A binder at this site has to cover an exposed tryptophan and scattered nonpolar patches while accommodating the acidic and polar side chains between them, on a surface made of loops and helices. The target is a phosphotyrosine protein phosphatase I domain-containing protein from Chloroflexota.

Target sequence: MPAILFICTANQFRSPIAAASFAQKLSASRTPDTWRVASAGTWTSAGLAAHPKAVAAAAPLGLDISNHQTQEVNSGFISEFDLIVVMEKNHKESLELEFSQTAGRIIVLGQIANVPNGEIPDPAKEGFDNSDQVAELIQDAINRTFSKLVQLTLLIHDGFSPII

Starting minibinder, 64 residues: MSKEERLMNVMERTAEYLLDDKELGKLYKILKERKKKGKITREDVEEFRKAMFRAYQRMIKENQ

Here is the predicted structure of the unmutated complex.
Amino acid sequence: MPAILFICTANQFRSPIAAASFAQKLSASRTPDTWRVASAGTWTSAGLAAHPKAVAAAAPLGLDISNHQTQEVNSGFISEFDLIVVMEKNHKESLELEFSQTAGRIIVLGQIANVPNGEIPDPAKEGFDNSDQVAELIQDAINRTFSKLVQLTLLIHDGFSPII
Amino acid sequence: MSKEERLMNVMERTAEYLLDDKELGKLYKILKERKKKGKITREDVEEFRKAMFRAYQRMIKENQ
């Protein structure tokens, strides 16, 4: 089963919206496979809810993350996934240092989607004032890169080594 | 440089905007001195990660 993991810092805004956006696009597509789509955080505790501003920003986009629970990243969990998609360059660097088995399987969403600065901004840094814009940015980035994300995930799942 | 020191360097860059948090800022000063001496341990990394999480959560609560 192809498996894709979206990672941000707290797993309370960006990565649950990215995972929901991917799952939305996947359900509308004609892919024959059953997929595992999940999200996690680099600096979080398990079992926390999505931020209320994330739930509110996702709802108009057709994304229901109201039942989301945070997931920590650990070696066993991250090894269960083929492609890992992160929001920031520092996420990629820290994960590759912590979990060497992830080398070659981590991409930065903003880079592949050609967003400004190559990163998805963290709404928490702006007091969540930009929550709607960031949620829209994530969904647009996922929609624009969907075919590439599917291709990369299947490539890794089938045992090929994408060098990135 | 050790894996722990490299990981601490990434964490410092990532957490820079949180260093006005009293707990995290205090721990950062201690660990910065330990890093200069090449004494960063795995436990130091874990304690900094936990402090970053707490500082991040305090920031979220103060904003809403």
């Amino acid at each position: 089963m192809p498996a894709i993991l979206f990672i941000c810092t707290a797993n309370q805004f960006r990565s649950p919206i990215a995972a929901a956006s991917f799952a939305q696009k996947l359900s509308a597509s004609r892919t024959p496979d059953t997929w595992r789509v999940a999200s996690a955080g680099t600096w979080t505790s398990a079992g926390l809810a999505a931020h209320p501003k994330a739930v509110a920003a996702a709802a108009p986009l057709g994304l229901d993350i109201s039942n989301h629970q945070t997931q920590e990243v650990n070696s066993g969990f991250i090894s269960e996934f083929d492609l890992i998609v992160v929001m920031e360059k520092n996420h990629k660097e820290s994960l590759e240092l912590e979990f060497s088995q992830t080398a070659g399987r981590i991409i930065v969403l903003g880079q592949i989607a050609n967003v400004p600065n190559g990163e998805i901004p963290d709404p928490a840094k702006e007091g969540f004032d930009n929550s709607d814009q960031v949620a829209e940015l994530i969904q647009d980035a996922i929609n624009r890169t969907f075919s590439k994300l599917v291709q990369l995930t299947l490539l890794i799942h089938d045992g090929f080594s994408p060098i990135i | 440089m050790s894996k722990e020191e490299r990981l601490m360097n990434v964490m410092e860059r990532t957490a820079e905007y949180l260093l006005d948090d009293k707990e995290l800022g205090k721990l950062y000063k201690i660990l910065k001195e330990r890093k200069k001496k090449g004494k960063i341990t795995r436990e130091d990394v874990e304690e900094f990660r936990k402090a970053m999480f707490r500082a991040y959560q305090r920031m979220i609560k103060e904003n809403q």

Every structure and effect described here is a computed prediction, and no binding has been measured. Each mutant is made from the baseline, the best binder so far, and compared with it.

## E4Y, T14Y, A15F, M52H

The combination of E4Y, T14Y, A15F and M52H is predicted to bind worse. In binder helix 1, Thr14 touches target Trp43 and hydrogen-bonds to target Asn90, whereas tyrosine only rests against Asn90. Binder Phe15 adds contact with target Thr9, His52 stays on the tryptophan, and position 4 has no steady partner. The lost hydrogen bond may contribute, but no mutation is isolated.

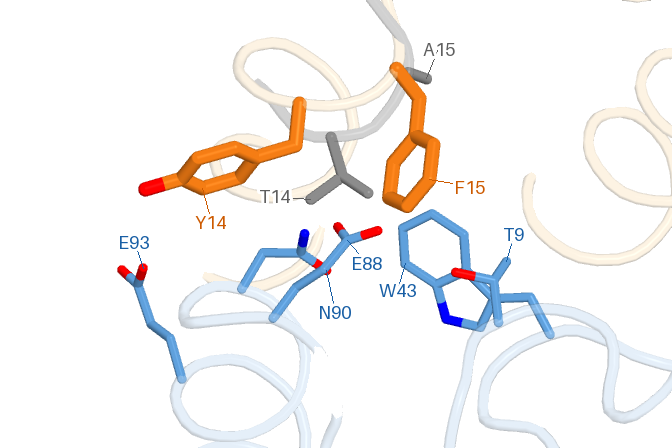
T14Y and A15F with target Thr9, Trp43, Glu88, Asn90 and Glu93; old side chains are gray, new ones orange and target residues blue. These views use one predicted model apiece and draw its polar contacts as dashes; some don't hold up in repeat predictions, and the text doesn't count them.

## M52F, Y56H

M52F with Y56H is disfavored by the calculation. In binder helix 3, Tyr56 lies against target Ala10, Asp122 and Ala124 and hydrogen-bonds to the aspartate. The shorter histidine only grazes the alanines. That loss may outweigh the extra reach of binder Phe52, which touches target Thr9 as well as Trp43.

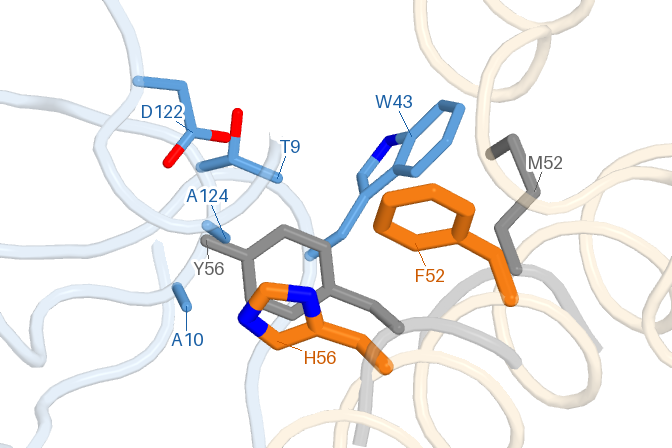
Y56H and M52F with target Thr9, Ala10, Trp43, Asp122 and Ala124.

## V10I, T14Y

Together, V10I and T14Y are predicted to be severely damaging. Binder Val10 sits against target Asn90, Glu93 and Ser94, one helical turn from binder Thr14. The mutant cannot be placed reliably, so crowding by the two larger side chains is only a possibility.

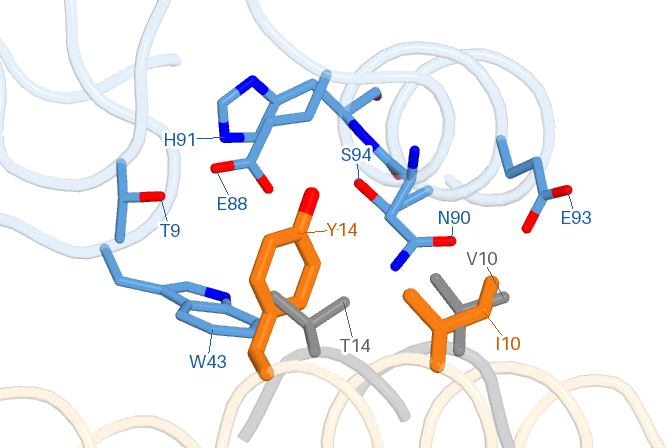
T14Y and V10I near target Trp43, Asn90, Glu93 and Ser94.

## T14E, M52I

T14E with M52I is predicted to bind better, and this mutant becomes the baseline. Both positions keep touching target Trp43, which gains binder Met11 and Arg49 as neighbors and loses Phe53. Binder Arg13 now supplies the hydrogen bond to target Asn90. Repacking around the tryptophan may explain the gain, even though binder Glu14 brings its negative charge close to target Glu88.

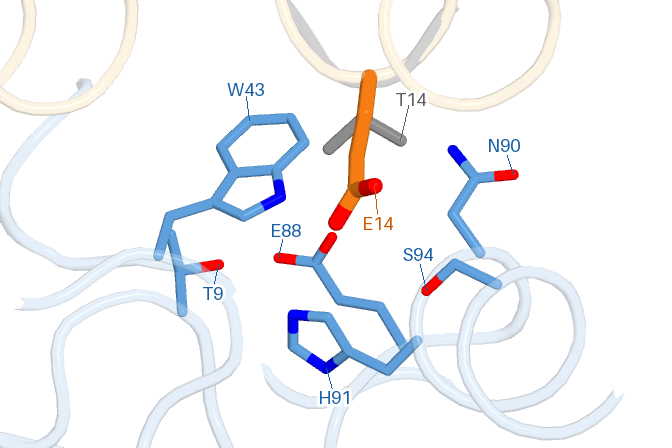
T14E with target Thr9, Trp43, Glu88 and Asn90.

## Y56R

Y56R is strongly disfavored by the calculation, and no dependable complex emerges. Arginine might seem a good partner for target Asp122, but a flexible, charged chain probably cannot replace a flat ring against target Ala10 and Ala124.

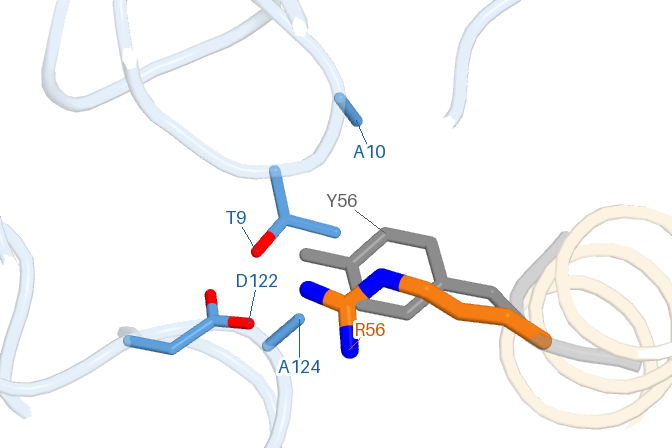
Y56R overlaid on the baseline pose, with target Thr9, Ala10, Asp122 and Ala124.

## I60R

The I60R mutant is predicted to bind far worse. Binder Ile60, late in helix 3, makes a hydrophobic contact with target Phe128. With arginine there, the binder's placement becomes uncertain, suggesting that this patch needs nonpolar cover.

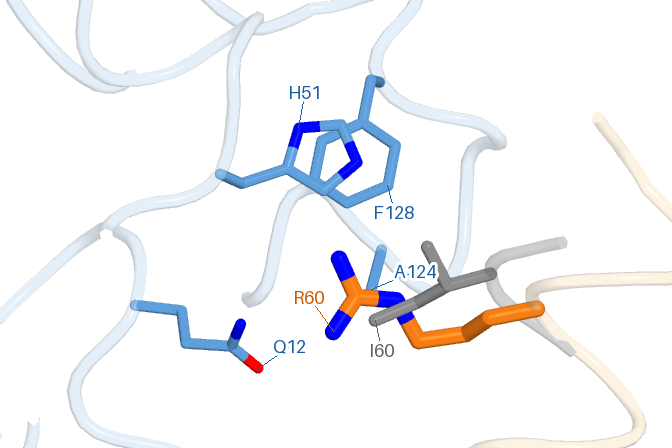
I60R overlaid on the baseline pose, with target Gln12, His51, Ala124 and Phe128.

## R6Y

R6Y is predicted to be highly damaging. Both side chains rest on target Leu97, and the mutant even adds a hydrogen bond from binder Glu14 to target Ser94. The contacts do not explain the result, though removing positive charge near an acidic surface could matter.

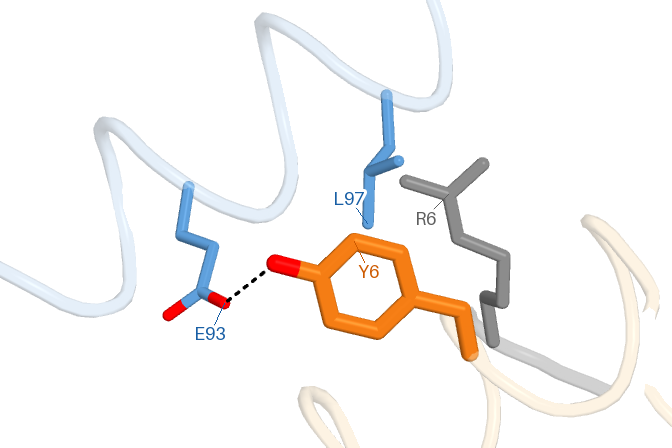
R6Y beside target Glu93 and Leu97.

## E14S, I30E, I52M, R58K

E14S, I30E, I52M and R58K are together predicted to be tolerated, with essentially no change, so the baseline stays. Binder Ser14 hydrogen-bonds to target Asn90 and removes the charge near target Glu88. Target Trp43 keeps binder positions 14 and 52 and regains Phe53, but loses Met11 and Arg49. These effects may cancel. Positions 30 and 58 have no lasting target contact.

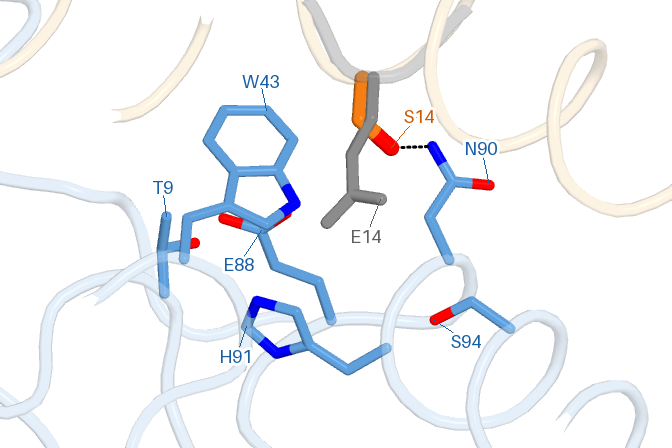
E14S with target Thr9, Trp43, Glu88 and Asn90.

## V10Y, I52K

The calculation strongly disfavors V10Y with I52K. Binder Tyr10 keeps valine's contacts, reaches target Leu97 and adds a backbone hydrogen bond to target Asn90, while binder Lys52 still touches target Trp43. These contacts show no obvious defect. Burying lysine's charge or fitting in the bulky ring may carry the cost.

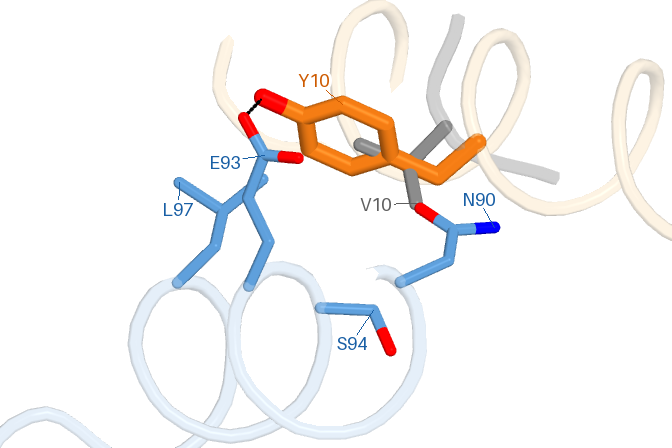
V10Y with target Asn90, Glu93, Ser94 and Leu97.

## R49V, F53S

With R49V and F53S, the design is predicted to bind much worse. Binder Val49 loses arginine's salt bridge to target Glu98 and hardly reaches target Trp43. Binder Ser53 touches Trp43 and hydrogen-bonds to its backbone, but gives up phenylalanine's cover of target Thr44, Ser45 and Leu48. The binder shifts and its Lys3 also leaves Glu98, suggesting that one or both original residues hold it in place.

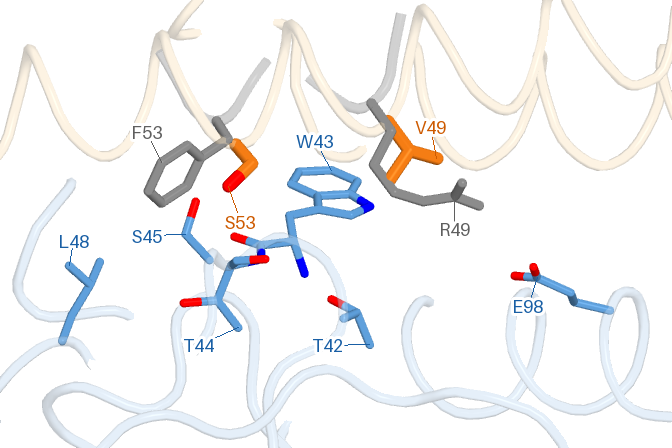
F53S and R49V with target Trp43, Thr44, Ser45, Leu48 and Glu98.

## E14I, K39E, I52V, F53W

The set E14I, K39E, I52V and F53W is predicted to be very damaging, leaving no trustworthy geometry. It removes a polar group beside target Asn90, shrinks a partner of target Trp43 and enlarges the ring facing target Leu48. Binder Lys39, in a loop, has no steady contact to lose. The cause cannot be singled out.

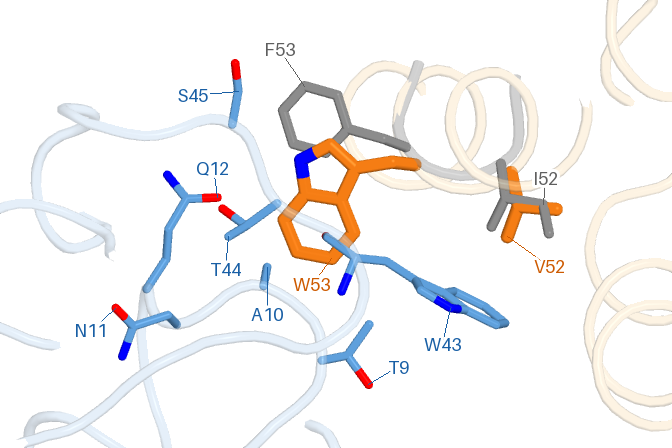
F53W and I52V overlaid on the baseline pose, near target Trp43, Thr44 and Ser45.

## R13N, A15F

R13N plus A15F is heavily disfavored by the calculation. Binder Arg13 forms a salt bridge with target Glu93 and a hydrogen bond with target Asn90, and the short, neutral asparagine keeps neither. Binder Phe15 reaches target Thr9 as well as Trp43, while binder Glu14 leaves the tryptophan and Lys3 leaves target Glu98. Lost polar bonds and crowding are both plausible causes.

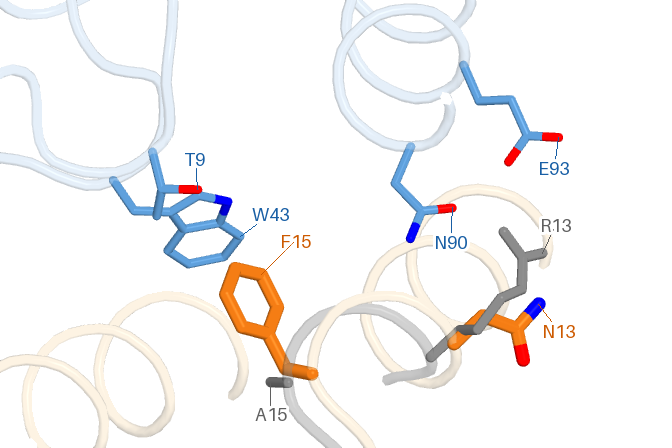
A15F and R13N with target Thr9, Trp43, Asn90 and Glu93.

## R49T, N63D

The mutant carrying R49T and N63D is predicted to bind far worse, and its position on the target is unresolved. Threonine lacks the length and charge with which binder Arg49 spans target Trp43 and Glu98. Asp63 adds an acid where the binder meets target Gly127. Both make the binder more negative, which may suit this acidic site poorly.

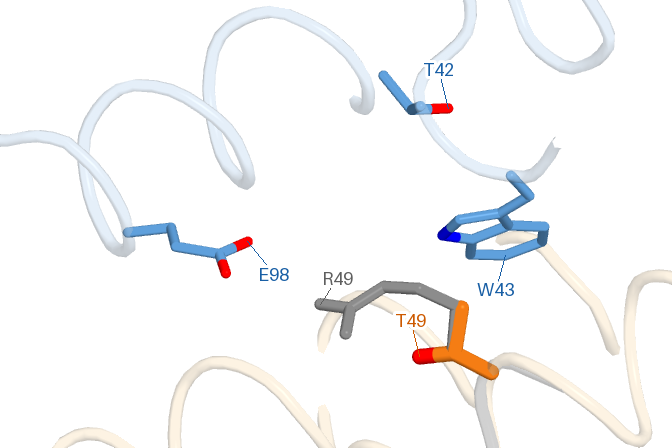
R49T overlaid on the baseline pose, with target Thr42, Trp43 and Glu98.

## E14Q, N63L

E14Q with N63L is predicted to be strongly damaging. Binder Gln14 keeps its packing and hydrogen-bonds to the backbone of target Asn90, while binder Arg13 loses its bond to that residue. Leu63 touches target Gly127 as asparagine does. Such modest changes do not readily account for so large a loss.

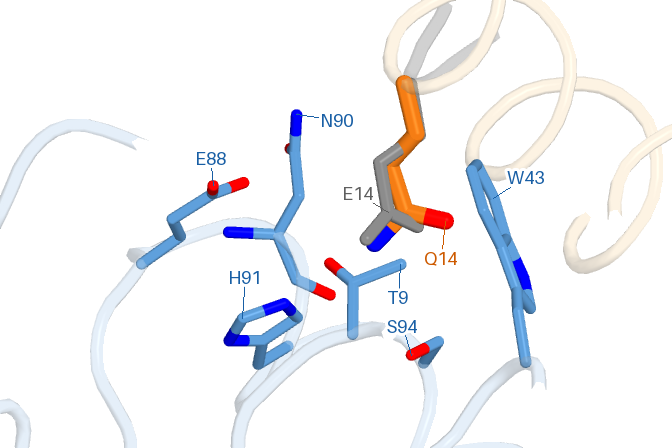
E14Q with target Thr9, Trp43, Glu88 and Asn90.

## V10T, M11L, E14H, F53L

Combining V10T, M11L, E14H and F53L is sharply disfavored by the calculation. In the baseline, binder Val10 meets target Glu93 and Ser94, binder Met11 and Glu14 border target Trp43, and binder Phe53 covers the adjoining loop. Without a reliable model of the mutant complex, none of the mutations can be blamed individually.

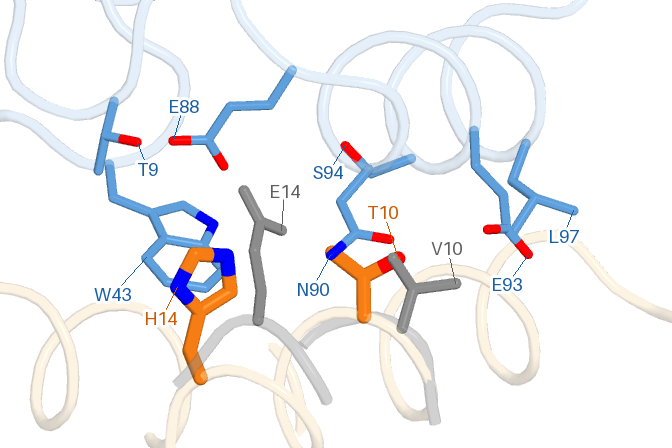
E14H and V10T overlaid on the baseline pose, near target Trp43, Asn90, Glu93 and Ser94.

## M8F, R42M, R49K, M59K

M8F, R42M, R49K and M59K are jointly predicted to be advantageous, and all enter the baseline. Binder Lys49 preserves both the contact with target Trp43 and the salt bridge to target Glu98. Binder Met42 gives up its own bridge to Glu98, and Lys3 also lets go of that residue. Binder position 59 leaves target Ala124, and position 8 has no steady contact before or after. Although binder Val10 gains target Asn90, the contacts leave the improvement unexplained.

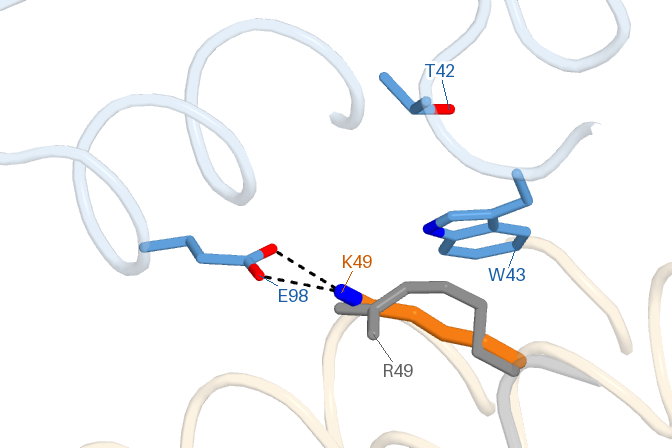
R49K with target Thr42, Trp43 and Glu98.

## Y17F

Y17F is favored by the calculation and is carried forward. In binder helix 1, Tyr17 touches only target Lys125, whereas phenylalanine also meets target Ala124. Binder Tyr56 picks up contact with target Thr9 and re-forms the hydrogen bond to target Asp122 seen in the starting design. Removing the hydroxyl probably lets the ring settle against the alanine methyl and the lysine's hydrocarbon chain.

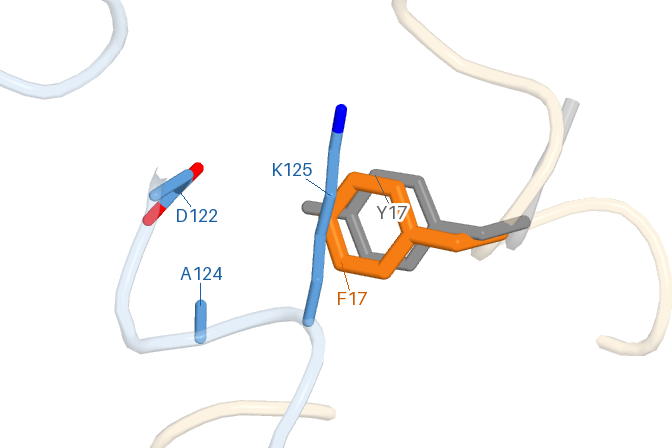
Y17F with target Asp122, Ala124 and Lys125.

## F17D

The F17D mutant is predicted to bind much worse. Binder Asp17 holds neither target Ala124 nor Lys125, and no salt bridge to the lysine appears. Binder Asn63 gains a bond to the backbone of Ala124, but Glu14 loses one to target Asn90 and Ile60 leaves target His51. This patch seems to need nonpolar surface more than an opposite charge.

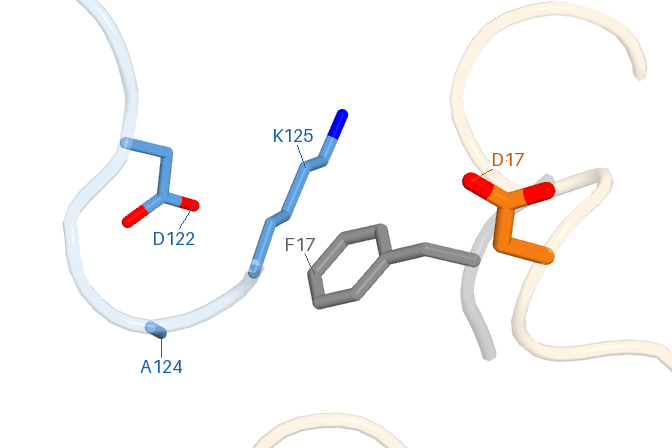
F17D with target Asp122, Ala124 and Lys125.

## What the predictions favor

The best design carries M8F, T14E, Y17F, R42M, R49K, M52I and M59K, and is predicted to bind far better than the start, with a confidently modelled interface.

Final sequence: MSKEERLFNVMEREAEFLLDDKELGKLYKILKERKKKGKITMEDVEEFKKAIFRAYQRKIKENQ

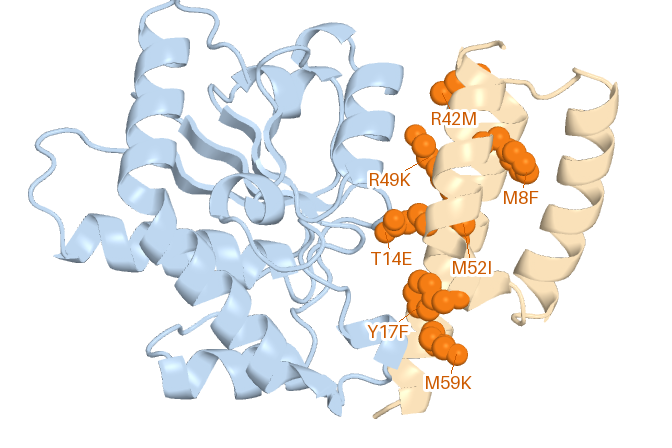
The final complex, with the target pale blue, the binder pale orange and side chains that differ from the start as orange spheres.

The predictions favor surrounding target Trp43 with aliphatic surface, here from binder Met11, Ile52 and the side-chain stems of Glu14 and Lys49. They also favor nonpolar cover for the loops: binder Phe17 on target Ala124 and Lys125, binder Phe53 on target Thr44, Ser45 and Leu48, and binder Ile60 on target His51 and Phe128. Binder Tyr56 adds both a ring and a hydrogen bond to target Asp122. Single mutations support the choices at positions 17, 56 and 60, along with arginine at position 6.

Along the target's acidic helix, the favored designs keep a compact valine at binder position 10 and long positive side chains at 13 and 49, paired with target Glu93 and Glu98. Glutamate or serine appears workable at position 14, beside target Asn90.

The calculation argues against arginine at 56 or 60, aspartate at 17 and tyrosine at 6. With less certainty, because these mutations come in groups, it also argues against aromatic rings at 10, 14, 15 or 52, replacing Phe53 or Asn63, and short neutral side chains at 13 or 49.